The target is a DHHA1 domain-containing protein from Bacillales.

Target sequence: MDTKHFALHTGSRTFEAAGFLRRSGADTIMIQRLMKEDLSEYIAKAEIIKHAKMVYGNIALAVTDPGSKTSQMMIAQVADTLLNMTDVVASFVISERPDGLIGISARSLGRMNVQVVMERLGGGGHLTNAAVQLEGTLGEAEKRLTNVLAEIEKEEGLFE

Starting minibinder sequence: NNAEKIMKKFIKVADKLSDIYEDVEKELEEVKAKGKSRKNNFEIDFLKEKLWYLEQIMKQVAVLAIQHASQHGLDDDLDEFFRILYRR

Here is the predicted structure of the unmutated complex.
Amino acid sequence: MDTKHFALHTGSRTFEAAGFLRRSGADTIMIQRLMKEDLSEYIAKAEIIKHAKMVYGNIALAVTDPGSKTSQMMIAQVADTLLNMTDVVASFVISERPDGLIGISARSLGRMNVQVVMERLGGGGHLTNAAVQLEGTLGEAEKRLTNVLAEIEKEEGLFE
Amino acid sequence: NNAEKIMKKFIKVADKLSDIYEDVEKELEEVKAKGKSRKNNFEIDFLKEKLWYLEQIMKQVAVLAIQHASQHGLDDDLDEFFRILYRR
């Protein structure tokens, strides 16, 4: 069985693995890394999942709360989490970046070209993984993204 | 002392995660009350998946809380953590 199967089982298997690693002498480094994680990041991730909405039937779109201090790694994890949901073929997460810009993180399963979407906003990336950094507010970024999606939907459709 | 402060932070996180979970549960019940339709069934399934992912986050925090409490002998605080995290 691979680690994906182990990670998808109940928390008892995760607990047993963590206990084993601790007893085998790796525990100090592992515990220090786990304790360095900001527990508020778990709240932020949960809040983003709570606010997520479906647009165009198959796109998950989430916007963080103003003032949220969510790391870019957590934003990427949320985008991936949303992409794993049933009927989701693309995900977009809009967040405030540490540099004061607004970021949009995009993921797809390949049926939607998120590179094209992000390039229209001045960003870039790849077919399945793209991003952009924008000035302004979270609300302005959301409007710009939805306008681009509407344009592409009208011009050629959003999905292959 | 510091270990106890960290455990109290875990308990606060458990409280907030439980609140978030309850908010999504409430939304699910509200959509169910609107009656059956293809649109409502789709939204119900989406909300159920949100609840599943929220449970995974709660489990991840629980693993960290167990490790911290075990390291520092904070069994009473760990019991409180679980009471709050899974109160619903």

All structures were generated by a model, and effects on binding were predicted by scoring those interfaces rather than measured.

## Design 1

K16N/F46L/E49Y was strongly disfavored by the calculation relative to the starting design. The model found no reliable binding mode. Originally, the binder's Lys16, in helix 1, lay against target Ile43. In helix 2, Phe46 covered target Ala52, Lys53, Met54 and Met85, while Glu49 hydrogen-bonded to the side chain and backbone of target Thr86. A smaller leucine and a bulky tyrosine may both have fitted poorly here, but their effects could not be separated.

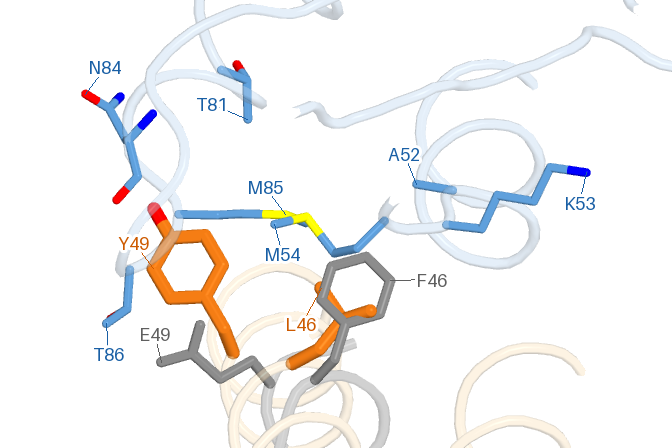
F46L and E49Y near target Ala52, Met54, Met85 and Thr86, with old side chains gray, new ones orange and target residues blue. Here and below, any dashes link polar atoms that lie close in one sampled model; only those that persist from model to model count as bonds in the text.

## Design 2

F10V/F42V/I57M ranked about level with the starting design, which remained the current lead. In helix 1, valine only grazed target Leu39, where Phe10 had packed. In helix 2, Val42 retained contact with target Met54 but not Asp87. Met57, like the isoleucine before it, rested on target Tyr42, Lys45 and Ala46, and its backbone added a hydrogen bond to Tyr42. The binder shifted, and gains and losses may have canceled.

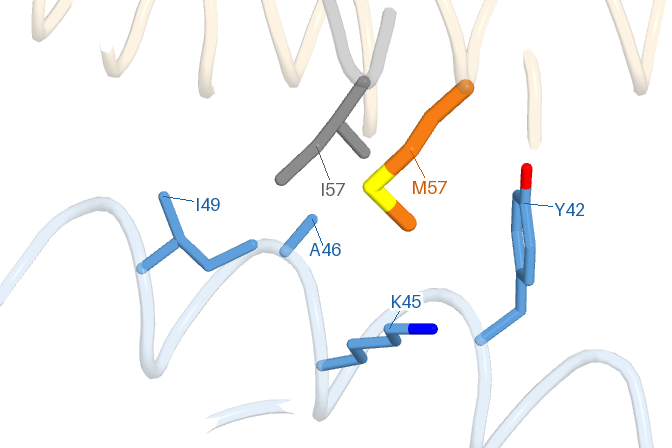
I57M beside target Tyr42, Lys45, Ala46 and Ile49.

## Design 3

For F10K/L54F/S70D, the calculation showed no clear change, and the lead stood. Lys10 scarcely reached target Leu39. In helix 2, Phe54 kept leucine's contacts with target Ala46 and Ile49 and extended to target Lys50, while Asp70 formed a salt bridge with target Arg22, which serine had only brushed. However, the binder moved, pulling its Ile57 off target Lys45 and Ala46, which perhaps offset these additions.

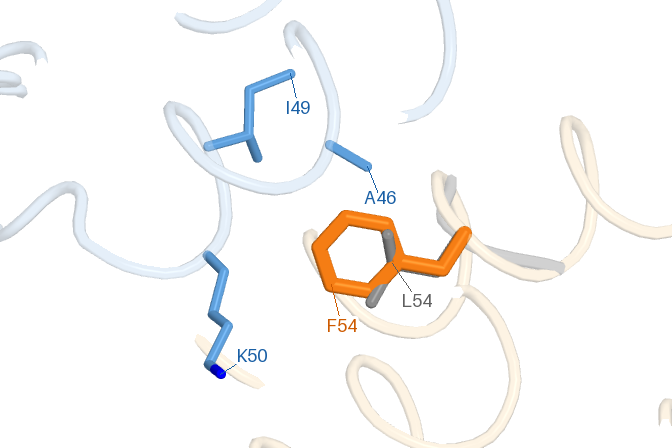
L54F with target Ala46, Ile49 and Lys50, the old binder superimposed on the new pose.

## Design 4

Y53W/I57M was predicted to bind worse than the current lead. The binder's Tyr53, in helix 2, had packed against target Thr81 and Met85; tryptophan also reached Asn84, and Met57 kept isoleucine's partners. Yet the binder shifted, separating its Phe42, Leu54 and Leu64 from target Met54, Ile49 and Tyr42, respectively. Since I57M had been tolerated in design 2, the larger ring was a plausible, though unproven, cause.

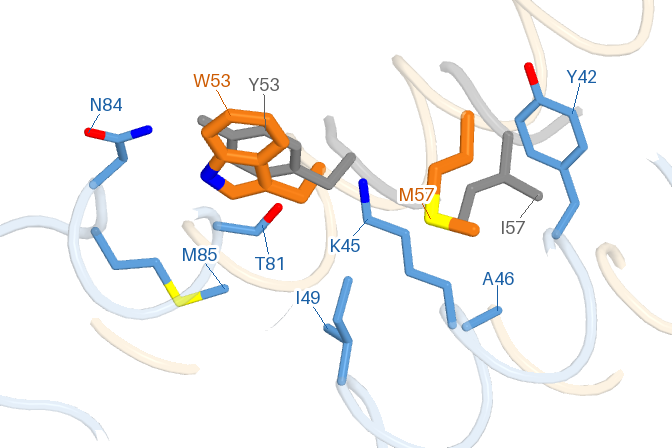
I57M and Y53W among target Tyr42, Lys45, Ala46, Thr81, Asn84 and Met85.

## Design 5

F46Y/E49F ranked far below the current lead and could not be placed confidently on the target. Tyrosine added a hydroxyl to the binder ring that had lain over target Ala52, Lys53, Met54 and Met85. Phenylalanine at position 49 had no polar group to replace glutamate's hydrogen bonds with target Thr86. As in design 1, either position could have been responsible.

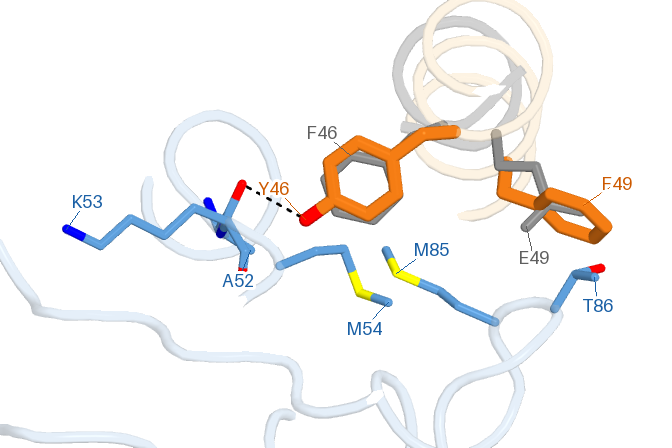
F46Y and E49F near target Ala52, Lys53, Met54, Met85 and Thr86.

## Design 6

By the model, E49Y/L54G was much less likely to bind than the current lead. No dependable complex emerged. The binder again lost the carboxylate that engaged target Thr86, this time with Phe46 intact, which strengthened the suspicion that an aromatic ring did not suit position 49. Glycine, however, also removed the side chain packed against target Ala46 and Ile49, and it tends to destabilize helices.

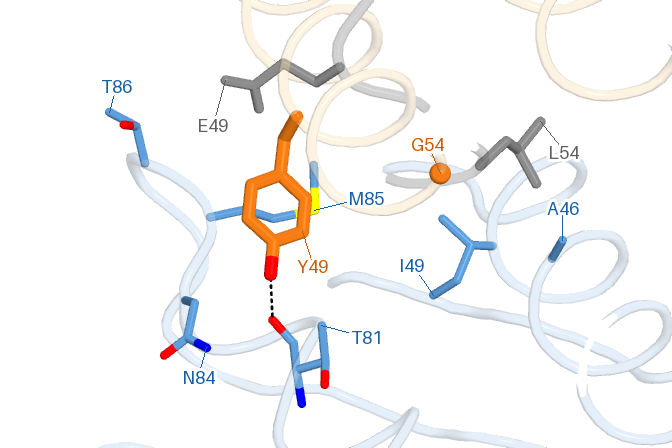
E49Y and L54G with target Ala46, Ile49, Met85 and Thr86.

## Design 7

K9L/K50H was greatly inferior to the current lead by the score. Its placement was too uncertain to interpret. The binder's Lys9, in helix 1, had formed a salt bridge with target Asp38, impossible for leucine. Its Lys50, in helix 2, had donated hydrogen bonds to the backbone of target Lys50 and Ala52, at the end of a helix. Such sites expose carbonyl oxygens that suit a flexible, positively charged amine; the shorter, mostly neutral histidine was probably a poor substitute.

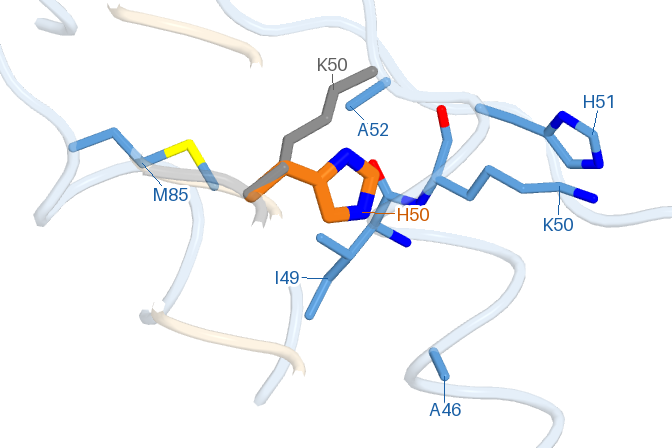
K50H near target Ile49, Lys50, His51 and Ala52, the variant superimposed on the earlier design's pose.

## Design 8

L64K/R88H was favored by the calculation and became the current lead. The binder's Leu64, in helix 2, had packed against target Leu34 and Tyr42. In a shifted pose, lysine kept those contacts, added Met35, and hydrogen-bonded to the backbone of target Leu34, Met35 and Glu37. It thus supplied both a hydrocarbon stem for packing and an amine for exposed carbonyls. At the binder's C terminus, where arginine had no lasting contact, His88 made a backbone hydrogen bond to target Lys4. Either mutation could have contributed.

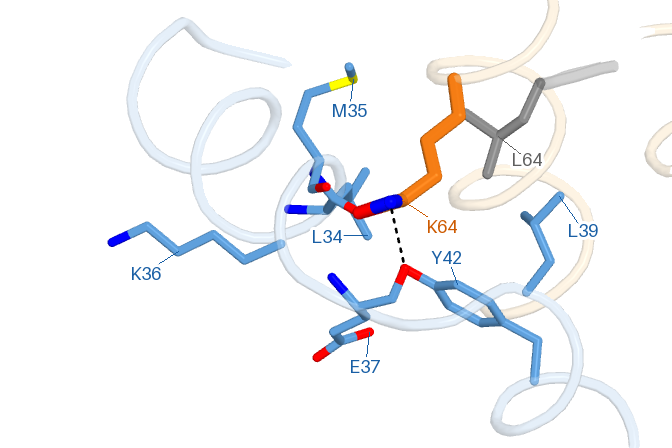
L64K beside target Leu34, Met35, Glu37 and Tyr42.

## Design 9

Adding F10N/K16M to the new lead left predicted binding essentially unchanged, and neither mutation was kept. The binder's Asn10 largely lost contact with target Leu39, while Met16 lay against target Ile43 as lysine had. Some packing appeared elsewhere, including binder Leu17 on target Ile43. Together with designs 2 and 3, this suggested that the ring at position 10 was dispensable.

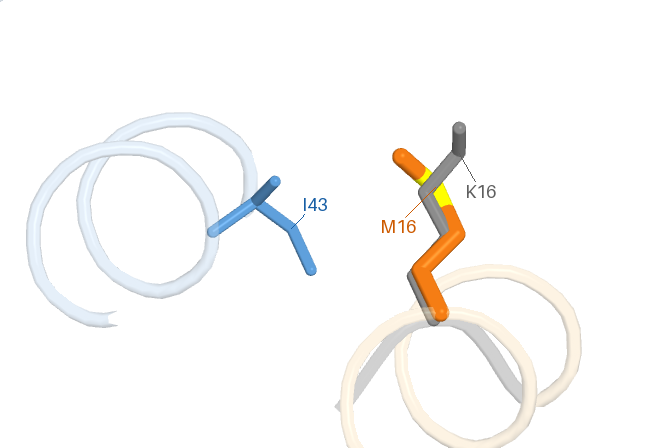
K16M against target Ile43.

## Design 10

K50L/H88R ranked much lower than the current lead. The model no longer settled on a credible pose. Leucine could not reproduce the binder lysine's hydrogen bonds to the backbone of target Lys50 and Ala52. Reverting position 88 put the contact with target Lys4 at risk too, but the starting design had docked with arginine there, so K50L was the likelier cause.

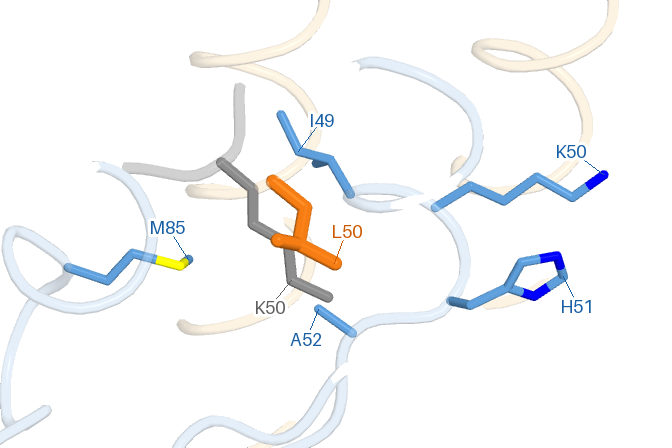
K50L near target Ile49, Lys50, His51, Ala52 and Met85.

## Design 11

N2M/F42Q/Q60E was superior by the score and replaced the current lead, with L64K/R88H retained. At the start of helix 1, Met2 packed against target Met35, whereas asparagine had no consistent partner. The binder's Phe42 had by now only skimmed target Asp87; glutamine hydrogen-bonded to that residue and to the backbone of target Gly57. Further along helix 2, Glu60 gave up glutamine's contact with target Leu34 but stayed against Tyr42 and gained a hydrogen bond to it. Each mutation plausibly matched its surroundings better, though none was tested alone.

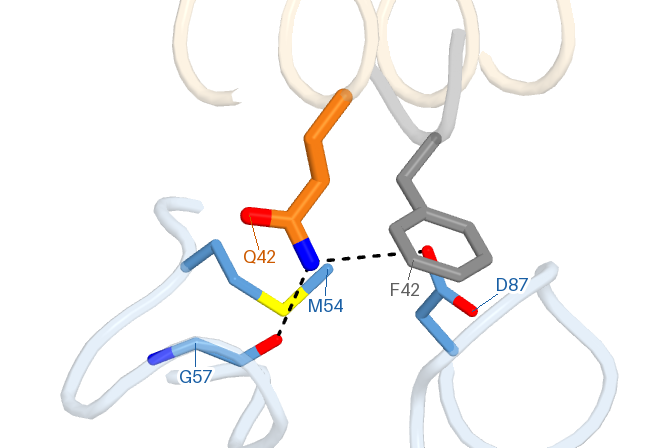
F42Q with target Met54, Gly57 and Asp87.

## Design 12

With E49Q/W52F/K64P, the ranking hardly moved, so design 11 remained the lead. The binder's Gln49 preserved packing on target Met85 and Thr86 and the hydrogen bond to the Thr86 backbone, suggesting that the charge was not essential. In the same helix, Phe52 lost tryptophan's marginal contact with target Met1. Lys64, which in this lead formed a salt bridge with target Glu37 and lay on Tyr42, gave way to a proline touching target Met35. The contacts did not explain why that loss, and a helix-disrupting residue, cost so little.

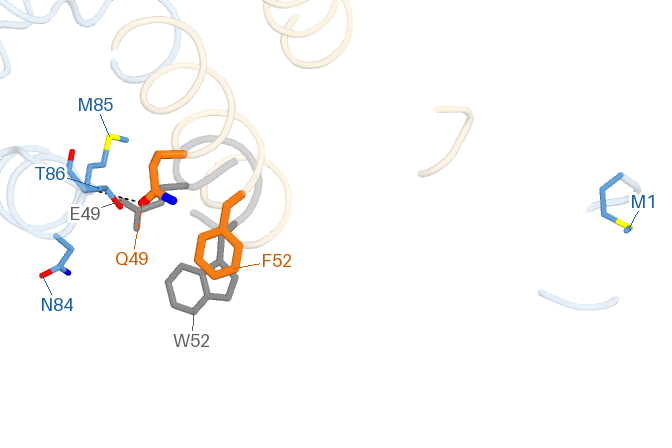
E49Q and W52F with target Met1, Asn84, Met85 and Thr86.

## Design 13

The calculation strongly disfavored E49Q/K50L/K64L against the current lead. The binder's Gln49 maintained its hydrogen bonds to target Thr86. Leu50 packed against target Ile49, Ala52 and Met85 but lacked lysine's backbone hydrogen bonds, and Leu64 lost the salt bridge to target Glu37. The pose shifted, also separating binder Gln42 from target Gly57. Because design 12 had tolerated both E49Q and the loss of Lys64, the evidence pointed mainly to position 50.

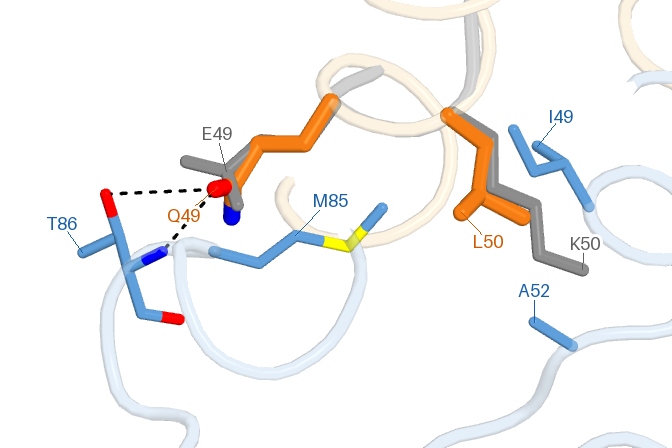
K50L and E49Q with target Ile49, Ala52, Met85 and Thr86, the old binder superimposed on the new pose.

## Design 14

F10V/L17I/E60F was less likely to bind than the current lead, according to the model. In helix 1, Val10 still met target Leu39, and Ile17 packed on target Tyr42, which leucine had only approached. Phe60 lay against target Leu34, abandoning glutamate's hydrogen bond and packing with Tyr42. The binder moved, and its Leu54 left target Ile49. Losing the polar contact at position 60 may have outweighed the added hydrophobic ones.

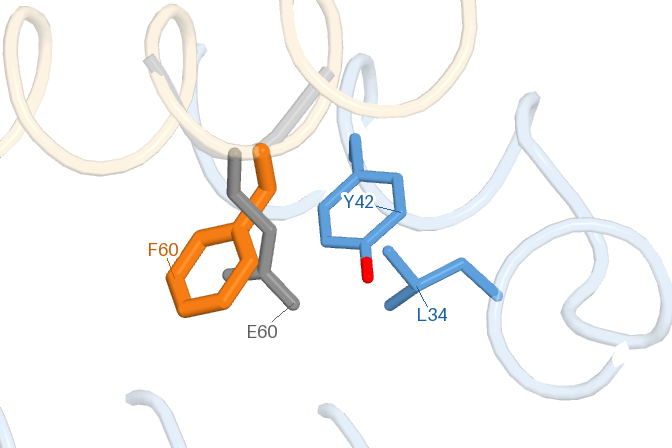
E60F beside target Leu34 and Tyr42, the old binder superimposed on the new pose.

## Design 15

M2L/K50A/E60Q was predicted to bind far worse than the current lead. In the altered pose, the binder's Leu2 did not hold target Met35, and Gln60 touched target Tyr42 without hydrogen-bonding to it. Ala50 made only glancing contact with target Ile49 and Met85 and could not bond to the backbone as lysine had. All three mutations removed interactions, but the size of the decline resembled earlier replacements of binder Lys50.

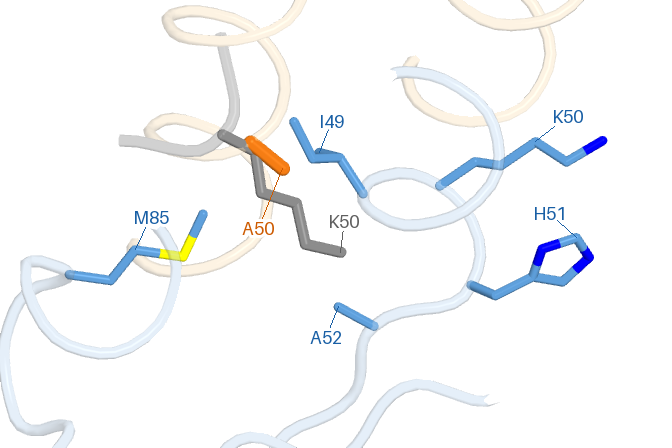
K50A near target Ile49, Lys50, His51, Ala52 and Met85.

## Design 16

L17K/F46Q/E49N fell far below the current lead in the ranking. It yielded no trustworthy pose. The binder's Lys17 introduced a charge near target Tyr42, Ile43 and Ala46, while Gln46 replaced the ring covering target Met54 and Met85 with a polar amide. Asn49, being shorter than glutamate or glutamine, may have failed to reach target Thr86. Any of these could have contributed.

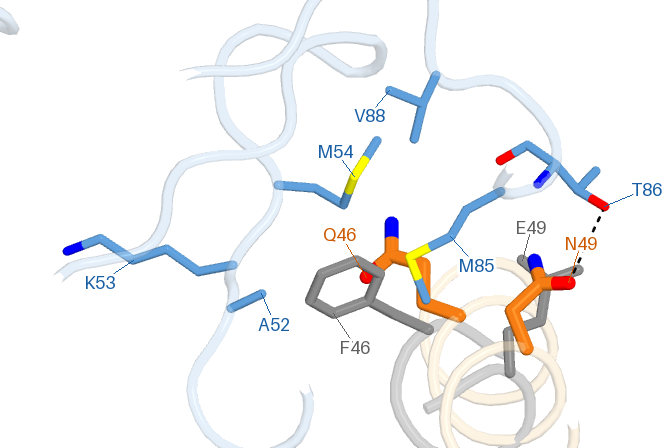
F46Q and E49N near target Ala52, Met54, Met85, Thr86 and Val88.

## Design 17

By the score, I20L/V24A/K50L was markedly inferior to the current lead. In helix 1, Leu20 preserved isoleucine's contacts with target Ala46, Glu47 and Lys50, but Ala24 retained little of valine's packing on that lysine. The binder's Leu50 touched target Ile49 and Met85, again without the backbone hydrogen bonds. As the pose shifted, binder Asp23 lost its salt bridge to target Lys50, and binder Tyr53 left target Met85. Hydrophobic contact at position 50 apparently could not replace the amine.

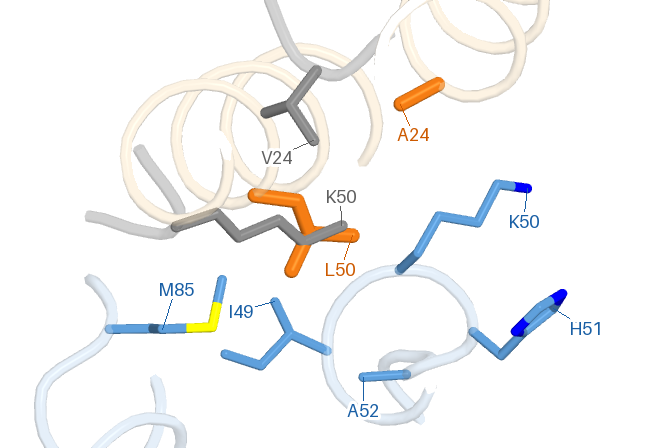
K50L and V24A with target Ile49, Lys50, His51, Ala52 and Met85.

## What the predictions favor

Design 11 was the best overall. Carrying N2M/F42Q/Q60E/L64K/R88H, it was predicted to bind far better than the starting design, with a confidently modelled interface.

Final sequence: NMAEKIMKKFIKVADKLSDIYEDVEKELEEVKAKGKSRKNNQEIDFLKEKLWYLEQIMKEVAVKAIQHASQHGLDDDLDEFFRILYRH

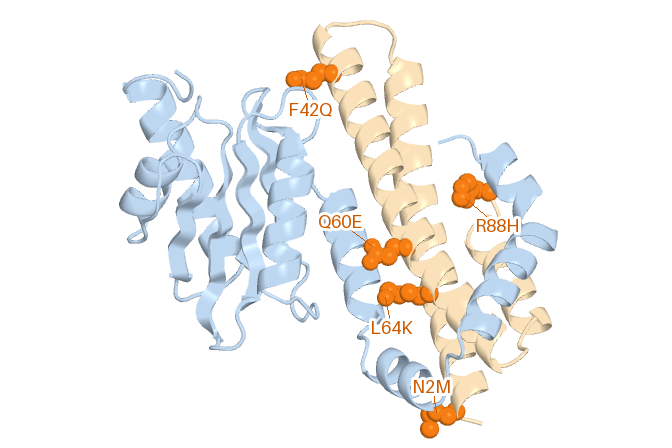
The final complex, with the target pale blue, the binder pale orange and side chains that differ from the start as orange spheres.

The predictions favored a hydrophobic core framed by well-placed polar groups. In the binder, Val13 and Ile20 of helix 1 and Leu54, Ile57 and Val61 of helix 2 covered the target helix spanning Leu39 to Lys50. Phe46 and Tyr53 packed around target Met85, and Asp23 paired with target Lys50.

The clearest preference was for lysine at binder position 50, bonding to the backbone of target Lys50 and Ala52. Every design replacing it ranked far lower, although each carried other mutations. Position 49 appeared to need glutamate or glutamine, long and polar enough to engage target Thr86.

At the edges, the favored designs brought in Met2 against target Met35, Gln42 by target Gly57 and Asp87, Glu60 by target Tyr42, and Lys64 by target Glu37. These gains came in groups; Lys64 proved replaceable, and the accompanying His88 had no steady contact in the final model. Position 10 tolerated varied side chains.

The calculations argued against histidine, leucine or alanine at binder position 50 and aromatic or shorter residues at 49. More tentatively, they disfavored replacing Phe46, or introducing tryptophan at 53, glycine at 54 or phenylalanine at 60.